# A nanobody on the helical face of a DUF7674 protein

The surface covered by this nanobody was largely helical, with nonpolar side chains lying beside charged and polar ones. It belonged to a DUF7674 domain-containing protein from Cytophagales, and the sequence used may represent one domain of that protein. All structures were computed, and every statement about binding is a prediction drawn from a modeled interface, with nothing measured.

Target sequence: MDSKILKTLKEWLPDLIATDSTKSEYEHLKHLAEYCRYPFVKEDQAKAEQIFKIISLLYASGTLHDRNAIENEFLSVLAMDEAPSSLKMHLKAFPEKLKAAYLKTILEN

Starting nanobody (VHH): QVQLVESGGGLVQVGGSLRLSCVVSGSSIKGSIIGWYRQAPGKRREMVADILGPGLADYAGSVKGRFTISRDNAKKTSYLQMNNVKPEDTGVYYCRLLNGNDYWGQGTQVTVSS

Backbone model:
């Protein structure tokens, strides 16, 4: 059974996440984060912003479980081993609600 | 060619209501984020609201509880219902379509007067 996160990702990012995918929400969050790492975030800023806004909407409307999944599987993976310039590009593309969570993630790692 | 056309702007009294519309042509809006932004004189353009779907909308703190964003995918239209308007709501309101590409409308003027 698909979680709220997985249902939303399948419906609104069908070019990146197949509607018949059997992978978990955690696997998909991780893969989206890997997709949005440098250099993609520079090469396709509009697409990166689209993905970040979808994640931000899920984060803002989510349960504690949803917020933890996004923090652990998306934000942490996105930040991993990124140069300061790449982190700045992510922050520039992020909606405000997601920026605070990302900064916390960067500082705690 | 994708085009976004805003309408419904105008003069509205403080505490009044106004409904803005954004019609998209040249593309489906399914799978897209639709946003409303505004720019007041001398200020930078700011996000007002974003919508993906039912229960998946976000608002600037200054408009939360007063404005409601909605969308009708069949009509390729987004609406911004502005209630209990304040003088600080005065500005040009822009529709944005974000679908992997970034499209903007020309804007519609909203003026709140006492």
């Amino acid at each position: 059974m698909d979680s709220k996160i997985l249902k939303t990702l399948k419906e609104w990012l069908p070019d990146l996440i197949a509607t018949d995918s059997t992978k978990s929400e955690y696997e998909h969050l991780k893969h989206l984060a890997e997709y949005c790492r440098y250099p993609f975030v520079k090469e396709d800023q509009a697409k990166a912003e689209q993905i970040f806004k979808i994640i931000s909407l899920l984060y803002a409307s989510g349960t504690l479980h949803d917020r933890n999944a996004i923090e652990n599987e998306f934000l942490s993976v996105l930040a991993m081993d990124e140069a300061p310039s790449s982190l700045k590009m992510h922050l520039k593309a992020f909606p405000e609600k997601l920026k605070a969570a990302y900064l916390k993630t960067i500082l705690e790692n | 060619q994708v085009q976004l056309v805003e309408s419904g702007g105008g003069l509205v009294q403080v505490g009044g209501s106004l409904r803005l519309s954004c019609v998209v042509s040249g593309s489906s809006i399914k799978g897209s984020i639709i946003g409303w932004y505004r720019q007041a004189p001398g200020k930078r353009r700011e996000m007002v609201a974003d919508i993906l779907g039912p229960g998946l909308a976000d608002y600037a703190g200054s408009v939360k509880g007063r404005f409601t964003i909605s969308r009708d995918n069949a009509k390729k239209t987004s609406y911004l219902q502005m209630n209990n308007v304040k003088p600080e709501d005065t500005g040009v309101y822009y529709c944005r379509l974000l679908n992997g590409n970034d499209y903007w409308g020309q804007g519609t003027q909203v003026t709140v007067s006492s």

Residues are numbered sequentially along each chain, without an antibody numbering scheme. In the starting model, binder L52 in CDR2 lay against target W12, I54 and L57, while binder L98 in CDR3 rested on target A46, E49, Q50 and K53. Binder D50, D58 and R96 formed salt bridges with target K53, K97 and E49, respectively. A script chose the replacements, and each trial was built on and compared with the incumbent, the best design up to that point.

## The neighborhood of target W12

The first trial made the replacement G53N in CDR2, and predicted affinity increased. Both the glycine and the asparagine only grazed target W12, so the contacts did not explain the gain. Asparagine has less backbone freedom than glycine and may have steadied the loop. The N53 design became the incumbent.

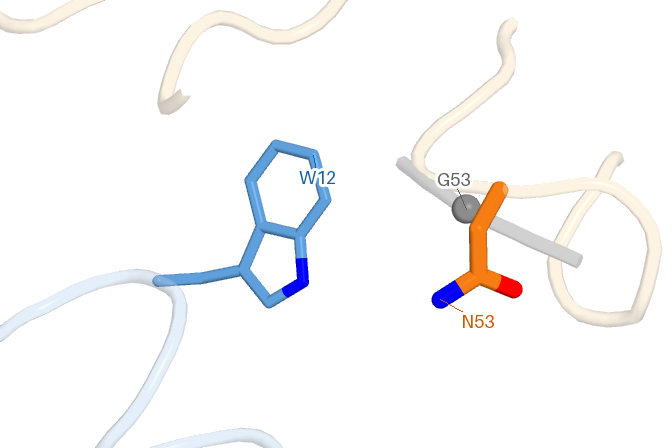
G53N beside target W12, with the old side chain in gray, the new one in orange and target residues in blue. Dashes in these pictures mark polar contacts in a single prediction; the text follows the consensus of the predictions, so the two can differ.

The CDR1 replacement I34M was predicted to be neutral. Neither side chain kept a steady contact with the target, so exchanging one nonpolar residue for another presumably changed little at the interface. The incumbent kept I34.

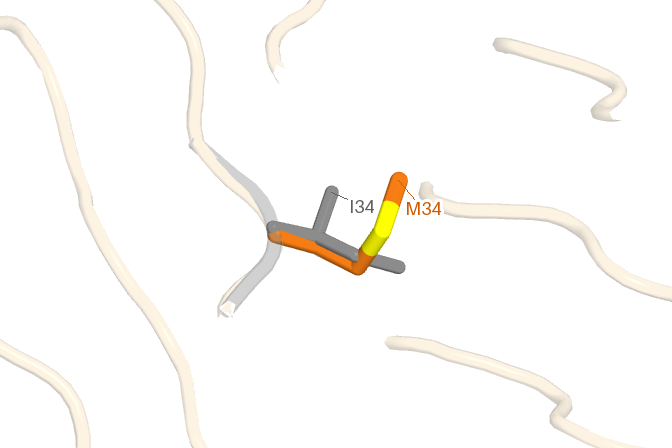
I34M, with no target residue near enough to be drawn.

## CDR2 and CDR3 across the helical face

With L52M in CDR2 and both L98F and G100Y in CDR3, computed binding went down steeply. The leucines had supplied nonpolar packing, and the backbone of binder G100 had formed a hydrogen bond with target Q50. The variant could not be placed reliably on the target, leaving no new contacts to interpret. Aromatic rings may have crowded the CDR3 site, but no single replacement could be blamed, and none was kept.

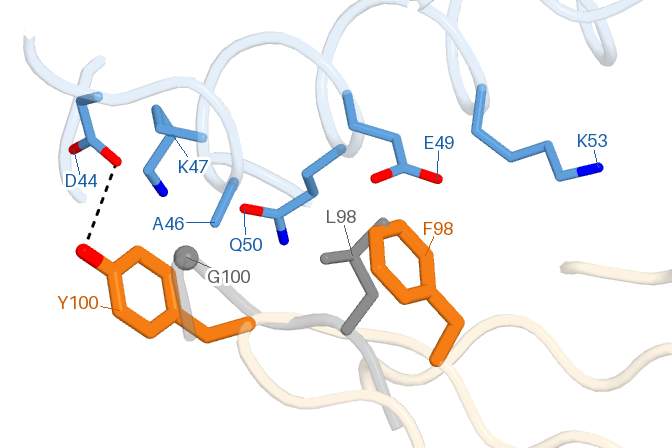
L98F and G100Y with target D44, A46, K47, E49, Q50 and K53.

The next trial combined A57G in CDR2 with G100L and N101D in CDR3, and it ranked far lower. In the incumbent, binder A57 had brushed target L57, N101 had brushed target A46, and G100 had bonded to target Q50. No dependable complex emerged for the variant. A looser CDR2, added bulk in CDR3 and a new negative charge near an acidic part of the target were all possible causes. The set was discarded.

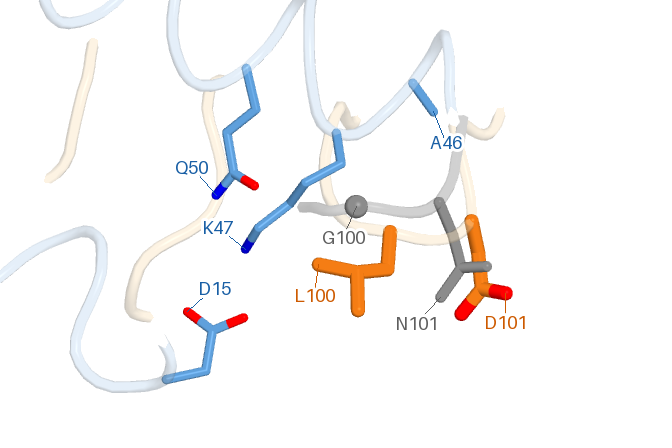
G100L and N101D, overlaid on the earlier design's pose, with target D15, A46, K47 and Q50.

On its own, A57P was predicted to be strongly deleterious. The binder's alanine had made only a glancing contact with target L57, yet the proline variant had no trustworthy binding geometry. Proline restricts the backbone and removes its amide hydrogen, so a distortion of CDR2 seemed more likely than the loss of that small contact. A57 stayed.

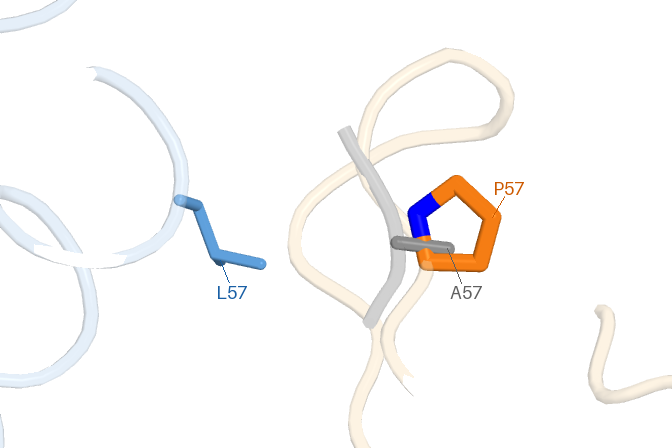
Binder replacement A57P next to target L57.

When I33T in CDR1, N53L in CDR2 and G100S in CDR3 were introduced together, predicted affinity decreased sharply. Binder I33 had packed against target Q50 and K53, whereas threonine retained only K53. Binder S100 gave up the glycine's hydrogen bond and merely skimmed target D44, A46, K47 and Q50, although the backbone of binder G31 now bonded to Q50.

In CDR2, the new leucine pressed on target W12, which asparagine had only grazed, and binder L56 gained contact with target L58. Binder L52, however, lost its packing on target L57. The new nonpolar contacts may have come at the cost of a shifted loop, though this trial alone could not assign the cause. The incumbent was unchanged.

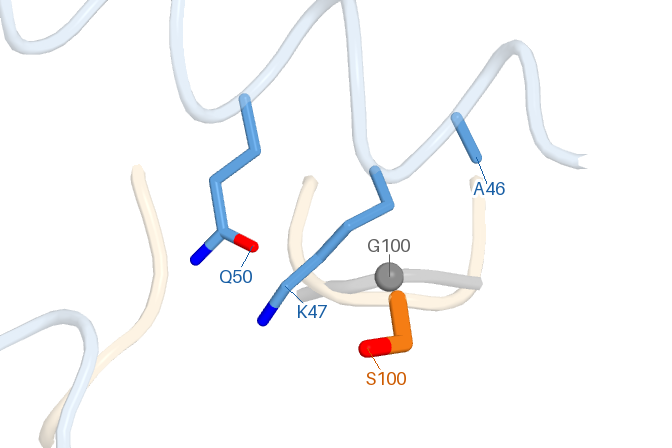
G100S with target A46, K47 and Q50.

The single replacement L52H ranked far below the incumbent. Leucine at this CDR2 position had fitted against target W12, I54 and L57, and with histidine the modeled complex became uncertain. A flat, polar imidazole ring was probably a poor substitute for a branched hydrocarbon on so nonpolar a patch. L52 was retained.

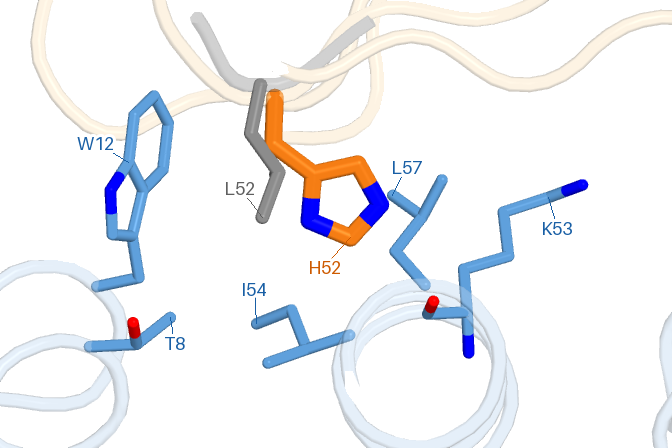
L52H, overlaid on the earlier design's pose, with target T8, W12, K53, I54 and L57.

## Target Q50 and the adjoining nonpolar patch

Computed binding was essentially unchanged by N99G in CDR3. Asparagine and glycine each made only marginal contact with target Q50, but the neighboring binder G100 lost its backbone hydrogen bond to that residue. This suggested that neither the N99 side chain nor that bond was essential. The replacement was not carried forward.

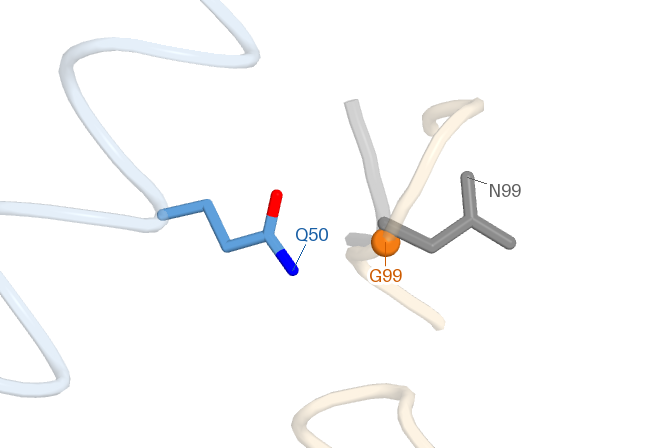
N99G near target Q50.

A trial joining S28T and I33T in CDR1 with G100S in CDR3 was predicted to be tolerated, ranking about level with the incumbent. Binder position 28 had no steady target contact in either form. As before, T33 kept target K53 but lost Q50, S100 lightly touched the region from target D44 to Q50, and binder G31 took up a backbone hydrogen bond to Q50.

The comparison with the earlier trial containing I33T and G100S was instructive. That variant had carried N53L in place of S28T, so N53L became the likeliest source of its large loss, at least in that combination. The present set offered no advantage and was also left behind.

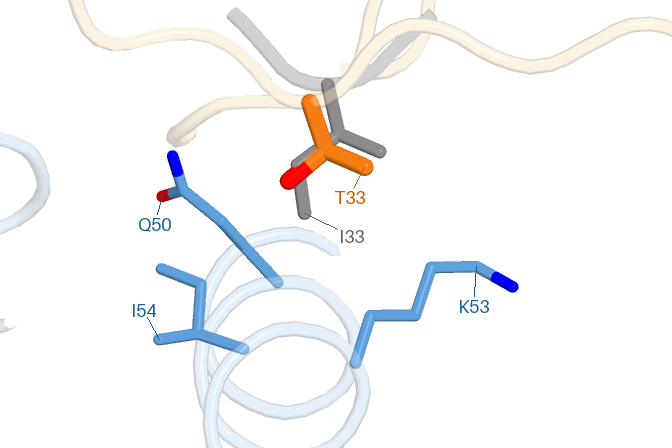
I33T with target Q50, K53 and I54.

Predicted affinity fell heavily with L98A. This CDR3 leucine had lain across target A46, E49, Q50 and K53, and the alanine variant yielded no reliable pose. Glutamate, glutamine and lysine have polar tips, but their methylene groups offer a surface for nonpolar packing. Alanine was probably too short to cover that surface, and the incumbent kept L98.

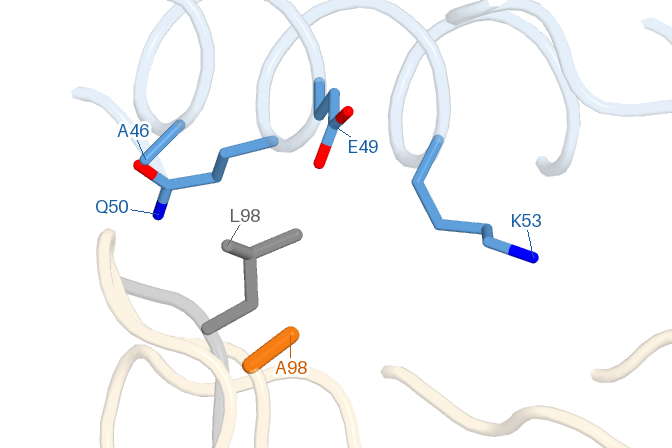
L98A with target A46, E49, Q50 and K53.

The replacements S32N in CDR1 and L98M and G100A in CDR3 were together predicted to be very damaging. Binder position 32 still only brushed target W12, but neither M98 nor A100 held a steady contact, so the leucine's packing and the glycine's hydrogen bond were both gone. Binder I33 also lost target Q50, and binder D102 no longer sat close to the like charge of target E49.

Elsewhere, binder L56 moved from target L57 to K4, and binder D58 gained packing on target A60. The pattern suggested that the nanobody had shifted as CDR3 let go. Flexible methionine may have failed to reproduce leucine's shape, but its effect was not isolated. All three replacements were dropped.

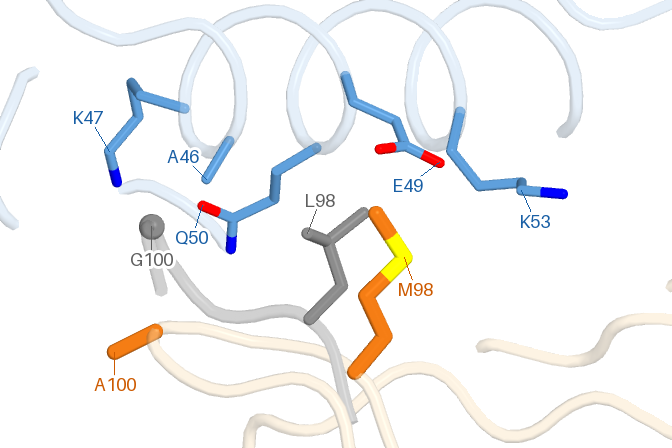
L98M and G100A with target A46, K47, E49, Q50 and K53.

For L52Q, computed binding dropped a long way. The leucine's contacts with target W12, I54 and L57 gave way to a complex that could not be modeled with confidence. Glutamine is close to leucine in size, but its amide is costly to bury without hydrogen-bond partners. Taken with the histidine result, this pointed to a need for nonpolar character at binder position 52, which remained leucine.

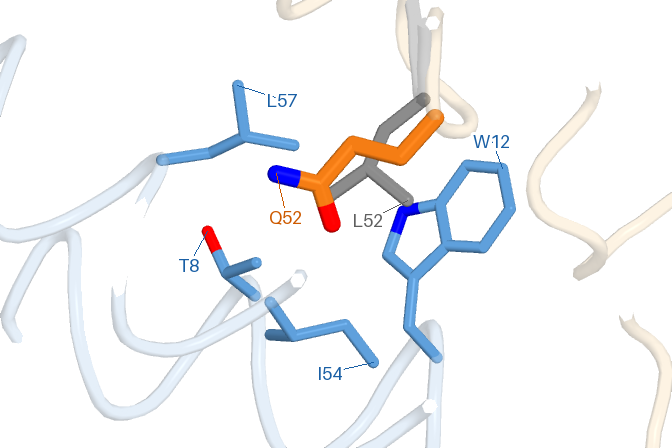
L52Q, overlaid on the earlier design's pose, with target T8, W12, I54 and L57.

## The CDR1 edge and neighboring loops

A trial of I33V in CDR1, G55D in CDR2 and N101H in CDR3 ranked higher. Where binder I33 had packed on target Q50 and K53, the shorter valine packed on K53 and I54. Binder G55 had made no steady contact, while D55 lightly touched target K4 and S61. H101 brushed target A46 much as asparagine had, and binder L56 gained packing on target L58.

Valine's contact with a nonpolar neighbor and aspartate's approach to a lysine were both chemically reasonable, although no salt bridge appeared for D55. The gain could not be divided among the replacements, and all three passed into the new incumbent.

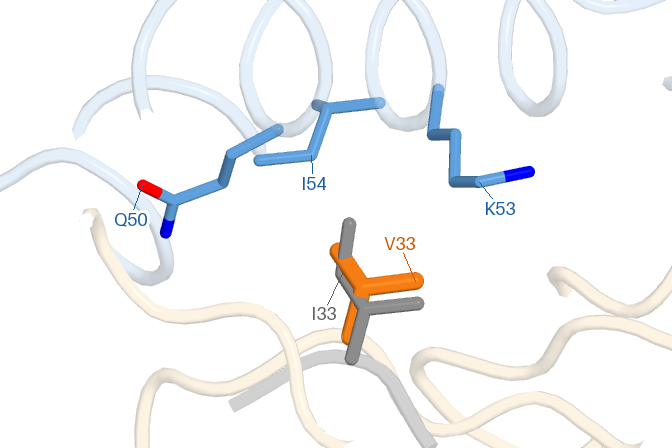
I33V with target Q50, K53 and I54.

Combining S32P in CDR1, Y59G in CDR2 and L98W in CDR3 brought a large decrease in predicted affinity. Binder S32 and Y59 had made only slight contacts, with target W12 and K97 respectively, while L98 had occupied its site between target A46 and K53. The variant had no dependable pose. Tryptophan may have been too large, but the proline and the loss of the tyrosine ring could also have disturbed the binder. None was adopted.

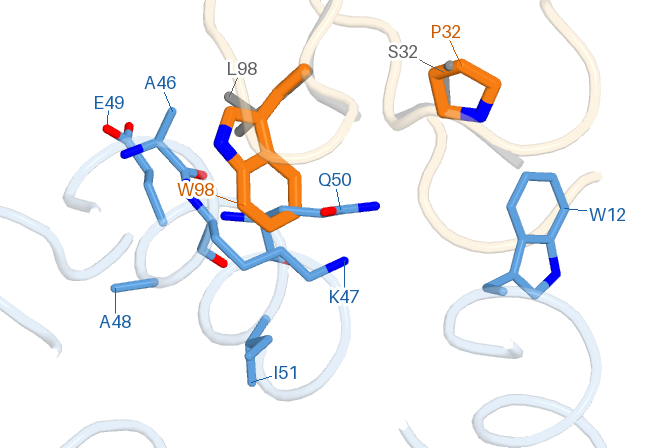
L98W and S32P, overlaid on the earlier design's pose, with target W12, A46, K47, A48, E49, Q50 and I51.

The CDR1 replacement G31T was predicted to be beneficial. In this incumbent, the glycine's backbone had formed a hydrogen bond with target Q50. Threonine instead packed on target P14, in a loop just beyond W12. Its methyl group could suit the nonpolar proline ring, and that packing apparently outweighed an exposed hydrogen bond. The T31 design became the incumbent.

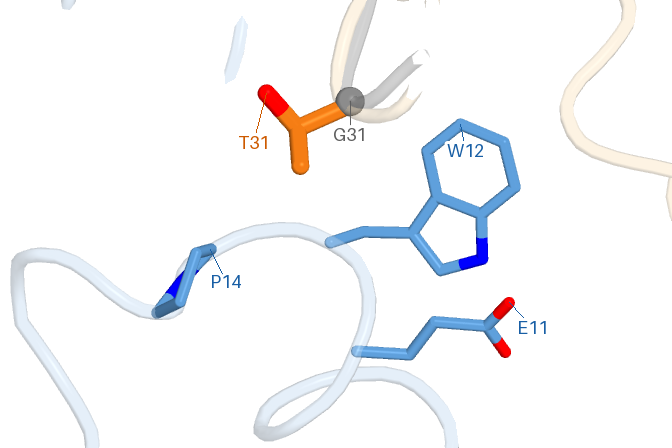
G31T with target E11, W12 and P14.

With L98P, the design ranked much lower. Leucine's packing on target A46, E49, Q50 and K53 had no identifiable counterpart, because the variant could not be positioned with any certainty. Proline lacks leucine's reach and may also have bent CDR3. The result agreed with the large losses of every other variant altered here, and L98 stayed.

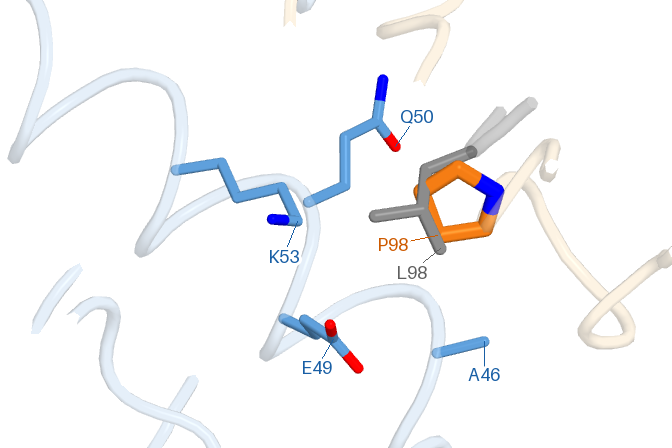
L98P with target A46, E49, Q50 and K53.

Replacement K30S in CDR1 left predicted affinity about the same. Lysine and serine both just grazed target W12, which suggested that the long, charged side chain contributed little at this edge. The incumbent kept K30.

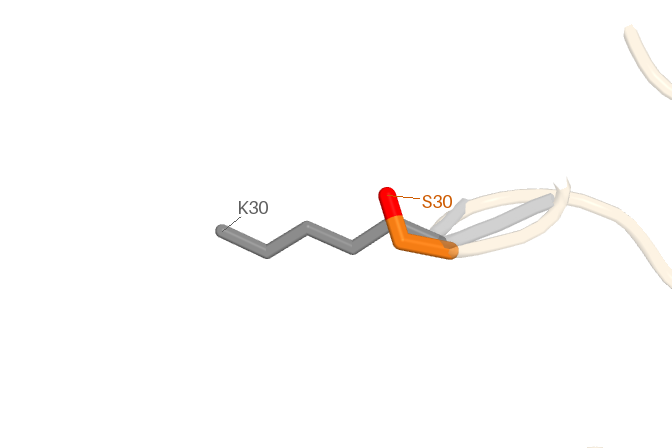
K30S, with no target residue close enough to be shown.

## The interface as a whole

The best design carried G31T, I33V, G53N, G55D and N101H. It ranked far above the starting nanobody, and its interface was predicted with confidence.

Final nanobody: QVQLVESGGGLVQVGGSLRLSCVVSGSSIKTSVIGWYRQAPGKRREMVADILNPDLADYAGSVKGRFTISRDNAKKTSYLQMNNVKPEDTGVYYCRLLNGHDYWGQGTQVTVSS

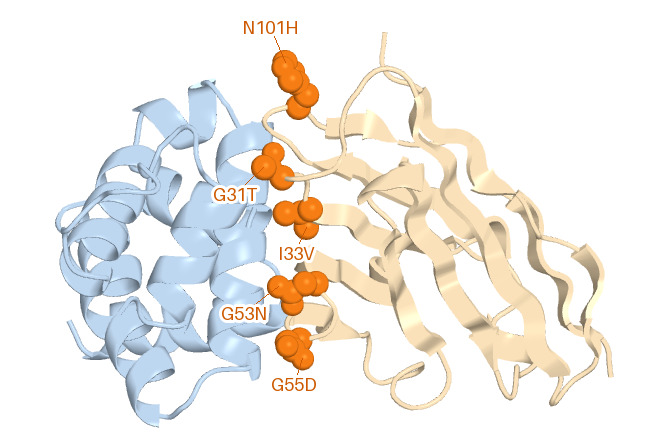
The final complex, with the target in pale blue, the binder in pale orange and side chains that differ from the start as orange spheres.

The predictions favored leucine at two anchors: binder position 52 against target W12, I54 and L57, and position 98 across target A46, E49, Q50 and K53. Around them, the best model placed small, branched binder residues, T31 on target P14 and V33 on target K53 and I54. Binder L56 covered target K4, T8 and L58, and framework R71 packed on target W12.

The polar partners were never varied, so their importance was inferred from the models alone. Acidic binder D50 and D58 paired with target K53 and K97, framework Y37 hydrogen-bonded to target K53, and basic R96 paired with target E49. Like charges remained close between binder R96 and target K53, and between binder D102 and target E49. The G100 backbone bond to target Q50 persisted but appeared dispensable.

The predictions disfavored polar side chains at binder position 52, alanine or proline at 98, and proline at 57. Combinations with methionine or an aromatic ring at 98, a bulky residue at 100 or leucine at 53 also fared poorly, with less certain blame. Overall, the models favored keeping both leucines and the charge pairs in place while making modest changes around them.